# A helical minibinder against a DUF2635 domain-containing protein

This site on the DUF2635 domain-containing protein from Pseudomonadota posed a problem of mixed chemistry. A loop rich in valine and proline presented nonpolar surface among backbone polar groups and acidic side chains, while a neighboring helix offered tyrosine and arginines. A binder had to cover the hydrocarbon and accommodate charges of both signs.

Target sequence: MAKTMYVKPGEGRVVPDPERGDELPANGRTVPRNVYWRRRVAALDVIECDPPAVVPAAASVVTPAKTVTPVTGDTDNKGAQ

Starting binder: PSLEELVERYVREPGVRRRLRRIIRRNVRRIGGSSRTYRRMLRRIRRNLRLYARGLATAAMVADFIEMMFDIAASRYEARRRRNQ

All structures and binding effects described here were computed, and none was tested experimentally.

Initially, binder helix 4 laid Met61, Phe65, Met68, Met69 and Ile72 along the target loop from Val15 to Glu19, and its Asp64 formed salt bridges with target Arg39 and Arg40. Helix 3 and the following loop reached target Val14, Pro16, Gly21 and Glu23.

## The proline-rich loop and its approaches

The first mutant combined Val16 to Glu in binder helix 2 with Phe65 to Thr in helix 4, and predicted binding improved. Binder position 16 had no persistent target contact in either form. Phe65 had covered target Pro16, Pro18 and Tyr36, whereas threonine kept Pro16 and hydrogen-bonded to Tyr36. Contacts from binder Arg44 and Arg47 to target Gly21 disappeared, and Met69 loosened from target Pro18. A small hydroxyl-bearing residue may have suited the tyrosine, although neither replacement was tried alone. This mutant became the incumbent, the design on which further replacements were made.

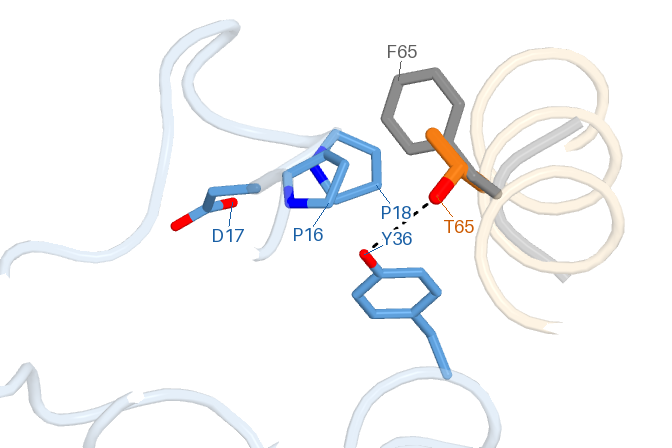
Phe65 to Thr beside target Pro16, Asp17, Pro18 and Tyr36, with the old side chain gray, the new one orange and target residues blue. The close-ups each come from a single predicted structure, whose polar contacts are dashed; the text counts only contacts that most of the models share.

Ala57 to His, in the binder loop before helix 4, was predicted to destabilize the complex severely. Alanine had only grazed target Arg13 and Val14, and the histidine mutant could not be placed reliably. The ring may have been too bulky for this turn.

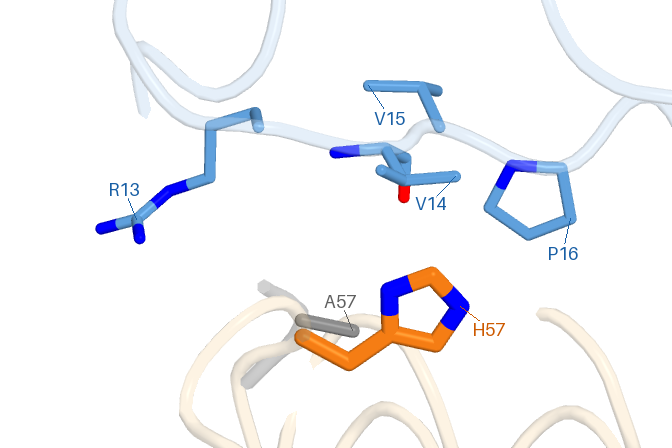
Ala57 to His near target Arg13, Val14, Val15 and Pro16.

With Met61 to Arg in helix 4, predicted affinity was much lower. Methionine had nestled among target Val15, Pro16, Arg40 and Asp45; arginine yielded no dependable bound structure. A positive charge was probably ill suited to a partly nonpolar recess bordered by another arginine.

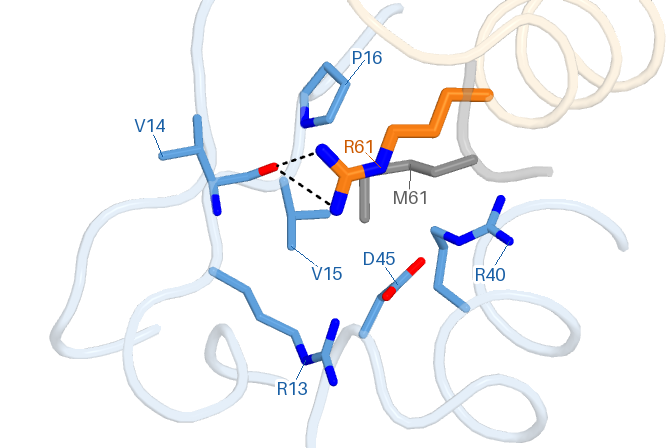
Met61 to Arg among target residues including Val15, Pro16, Arg40 and Asp45.

## The binder's framework and the target's Val14 edge

Val11 to Leu, in the loop before binder helix 2, scored above the incumbent and was kept. Neither residue engaged the target steadily, but binder Arg47 regained its hydrogen bond to the target Gly21 backbone, and Thr65 now reached target Pro18. The larger side chain may have acted indirectly, through the binder's internal packing.

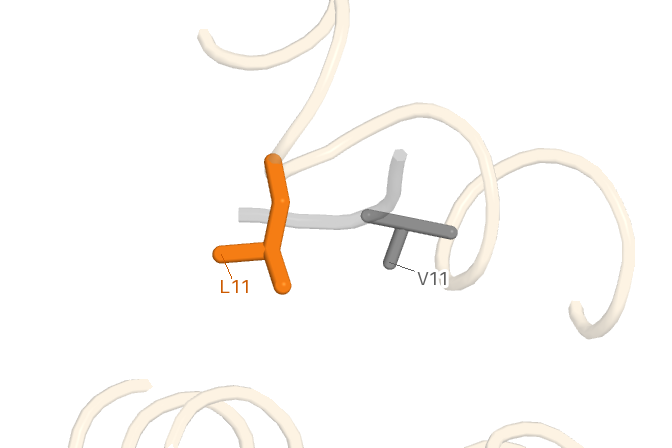
Val11 to Leu, with no target residue near enough to draw.

Pairing Leu51 to Lys in helix 3 with Met69 to Gly in helix 4 was expected to reduce affinity sharply. Leu51 had rested on target Val14, while Met69 merely brushed target Pro18. No convincing complex emerged for the mutant. Lysine put charge at a hydrophobic contact and glycine tends to weaken helices, so either could have been responsible.

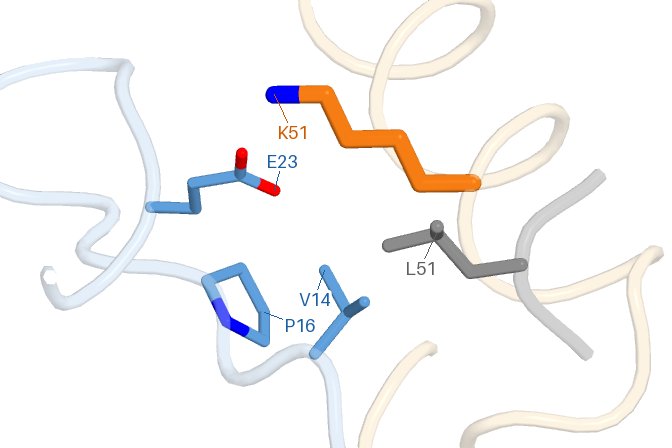
Leu51 to Lys beside target Val14, Pro16 and Glu23.

Ala73 to Leu, farther along helix 4, gave higher predicted affinity and was carried forward. Neither side chain made a lasting target contact, and the recently gained links from Arg47 to target Gly21 and from Thr65 to target Pro18 vanished. The contacts did not explain the improvement.

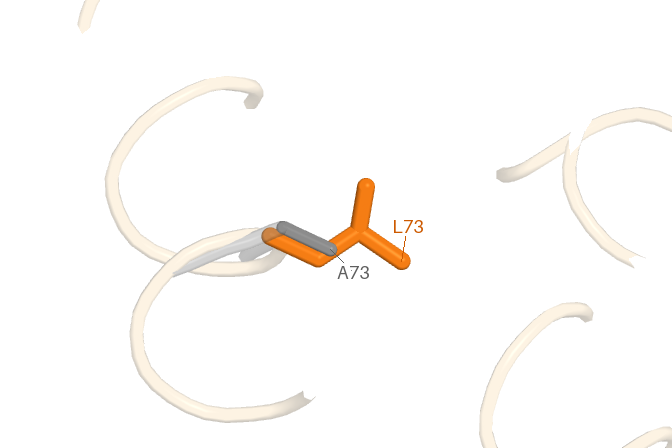
Ala73 to Leu, with no target residue within drawing range.

## Helix 4 across the target's Pro18 and Tyr36

The next mutant carried Arg44 to Ile in helix 3, together with Met69 to Arg and Asp71 to Glu in helix 4, and was predicted to stabilize the complex. Arg44 had been hydrogen-bonding to the backbone of target Pro18. Isoleucine gave that up, but Arg69 took over the bond and also lay against the proline. Position 71 remained without a steady partner. Binder Asn48 and Ile72 loosened from target Pro16 and Pro18, respectively, and binder Arg19 came near the like-charged target Arg39. Arginine's long aliphatic stem and donor-rich tip plausibly suited Pro18, though this mutant could not apportion credit. All three replacements entered the incumbent.

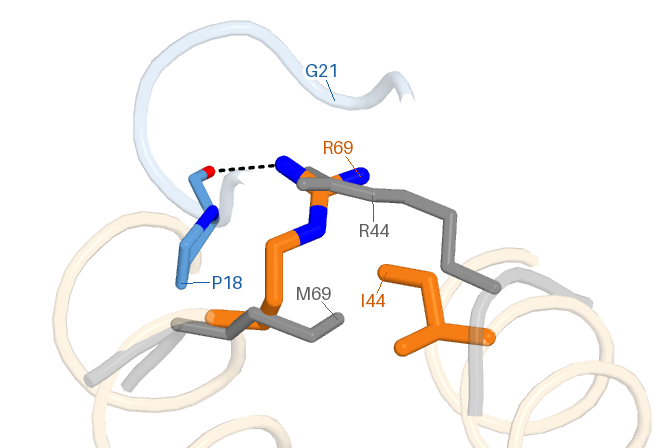
Met69 to Arg and Arg44 to Ile around target Pro18 and Gly21.

Thr65 to Lys scored far below this incumbent. Threonine had touched target Pro16 and hydrogen-bonded to Tyr36, whereas lysine left the binding geometry unresolved. Since phenylalanine had been accommodated here earlier, charge seemed a likelier cause than size alone.

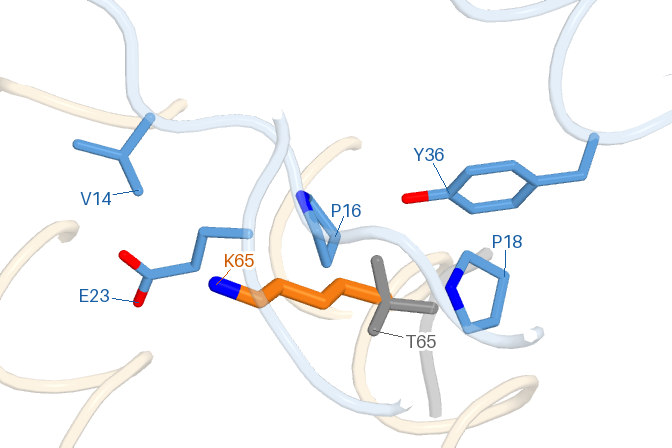
Thr65 to Lys with target Val14, Pro16, Pro18, Glu23 and Tyr36.

When Asp64 to Glu accompanied Tyr77 to Arg, both in helix 4, predicted binding was greatly reduced. Glu64 preserved the salt bridges to target Arg39 and Arg40 and the contact with Tyr36, but lost aspartate's close packing against Arg40. Position 77 had no regular target partner before or after. New packing by binder Arg47, Asn48 and Thr65 did not compensate. The longer acid may have fitted less snugly, but an effect of Arg77 on the binder itself could not be excluded.

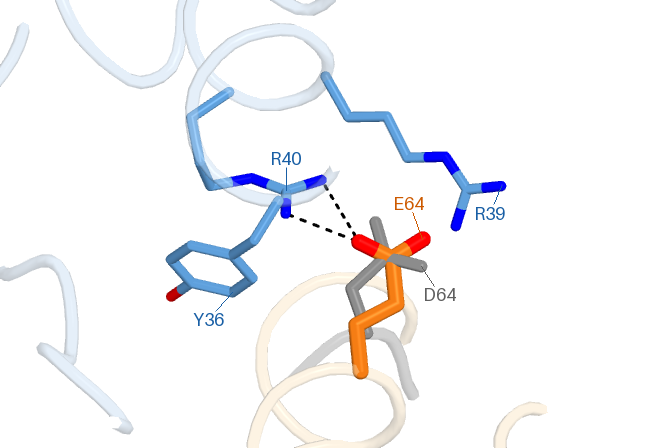
Asp64 to Glu facing target Tyr36, Arg39 and Arg40.

Arg69 to Leu, made alone, was expected to reduce affinity greatly. Leucine still lay against target Pro18, but its side chain could not donate a hydrogen bond to the backbone. Contacts recovered by binder Arg47, Asn48 and Thr65 did not rescue it, suggesting that nonpolar coverage at position 69 was insufficient in this incumbent.

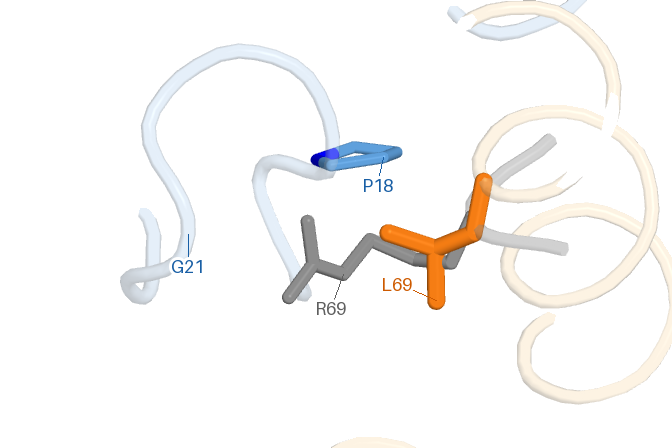
Arg69 to Leu beside target Pro18 and Gly21.

For Met68 to Gln, one residue earlier, predicted affinity was far lower. Methionine had spanned target Pro18, Glu19 and Tyr36, while glutamine retained only Pro18. The two have similar reach, so the polar amide was probably a poor substitute for a thioether lying between proline and aromatic surfaces.

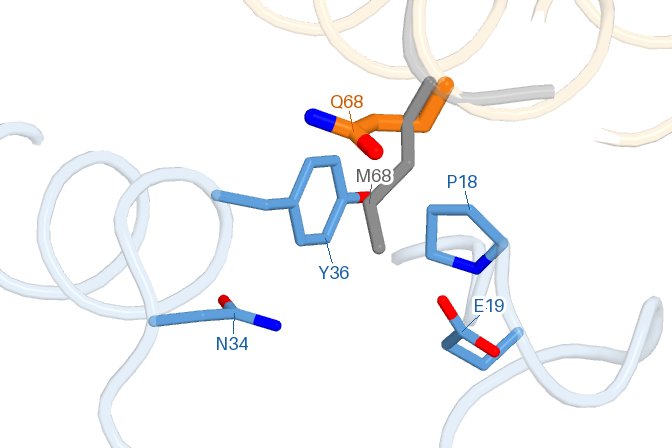
Met68 to Gln with target Pro18, Glu19, Asn34 and Tyr36.

## The binder's connecting loop and position 69

Ala57 to Gln together with Arg69 to Lys was predicted to destabilize the complex markedly. Ala57 had no stable target contact in the incumbent, while Arg69 held target Pro18 through packing and a hydrogen bond. The mutant had no trustworthy placement. Lysine may have imitated arginine poorly, or position 57 may again have resisted a larger residue.

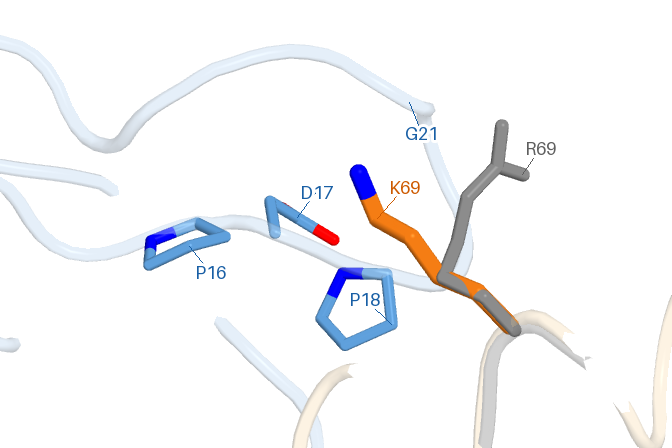
Arg69 to Lys, superimposed on the earlier design's pose, with target Pro16, Asp17, Pro18 and Gly21.

Leu56 to Val in the connecting loop, combined with Arg69 to Asn, scored below the incumbent. Valine kept leucine's packing and main-chain hydrogen bond with target Val14 and added contacts to Gly12 and Arg13; binder Leu51 also reached target Pro16. Asn69 touched target Pro18 without bonding to its backbone. That loss may have contributed, as with Leu69, although the penalty was smaller here and the replacements were not separated.

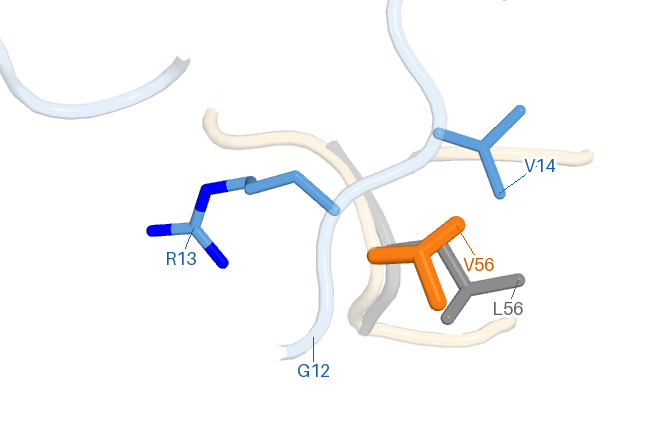
Leu56 to Val alongside target Gly12, Arg13 and Val14.

After Leu56 to Glu alone, predicted binding was reduced. Both the main-chain hydrogen bond and the packing with target Val14 survived, so no lost contact accounted for the result. Partly shielding a carboxylate from water against valine may have been costly.

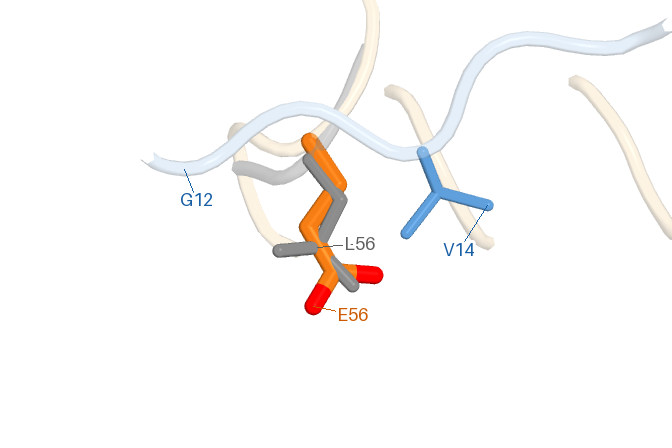
Leu56 to Glu near target Gly12 and Val14.

## Around the target's Pro16

Met61 to Glu scored far below the incumbent. Methionine had fitted against target Val15, Pro16, Arg40 and Asp45, but glutamate produced no credible bound arrangement, despite the nearby arginine. With both charges now disfavored at this position, a need for nonpolar packing was the simplest inference.

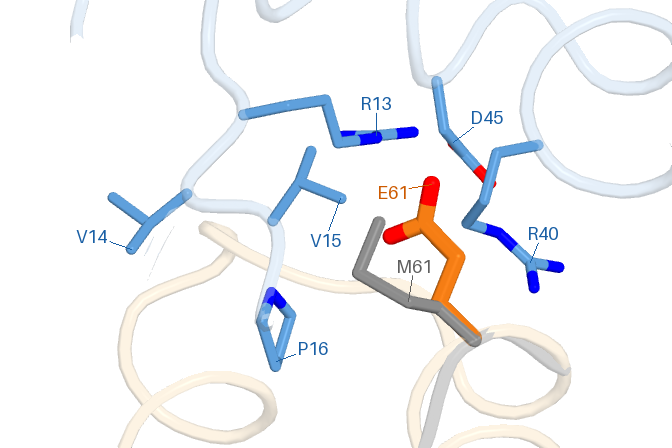
Met61 to Glu, overlaid on the earlier design's pose, with target residues including Val15, Pro16, Arg40 and Asp45.

Asn48 to Tyr in helix 3 gave much lower predicted affinity. Asparagine had only skimmed target Pro16; tyrosine pressed against it and hydrogen-bonded to the target Asp22 backbone. Binder Arg47 and Thr65 also recovered their contacts with target Gly21 and Pro18. These gains left the decline unexplained, though accommodating the large ring might have introduced strain.

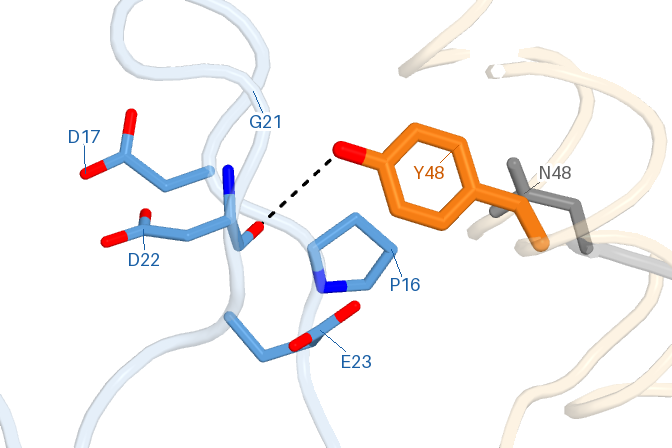
Asn48 to Tyr with target Pro16, Asp17, Gly21, Asp22 and Glu23.

## The interface as a whole

The best design carried Val11 to Leu, Val16 to Glu, Arg44 to Ile, Phe65 to Thr, Met69 to Arg, Asp71 to Glu and Ala73 to Leu. It scored far above the starting binder, and its interface was modeled with confidence.

Final binder: PSLEELVERYLREPGERRRLRRIIRRNVRRIGGSSRTYRRMLRIIRRNLRLYARGLATAAMVADTIEMRFEILASRYEARRRRNQ

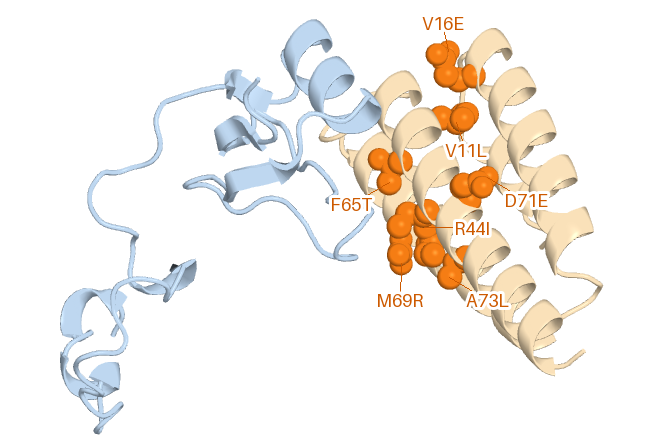
The whole final complex, with the target pale blue, the binder pale orange and side chains differing from the start shown as orange spheres.

The predictions favored a nonpolar center, with binder Met61 against target Val15 and Pro16 and binder Met68 bridging target Pro18 and Tyr36. Around it they favored well-placed polar groups: a small hydroxyl at 65 for target Tyr36, a long donor such as arginine at 69 for the target Pro18 backbone, and an acid at 64 for target Arg39 and Arg40. The preferences for threonine over phenylalanine and aspartate over glutamate rested on combined replacements. At the edges, hydrophobic Leu51 and Leu56 covered target Val14, the Leu56 backbone paired with that valine, Ile72 met target Glu19, and Arg47 formed a salt bridge with target Glu23.

The predictions disfavored charge of either sign at binder position 61, an acid at 56, lysine at 65, an amide at 68, leucine in place of Arg69, and bulky rings at 48 or 57. They could reward changes away from the interface, as at 11 and 73, while additional target contacts alone were no assurance of higher predicted affinity.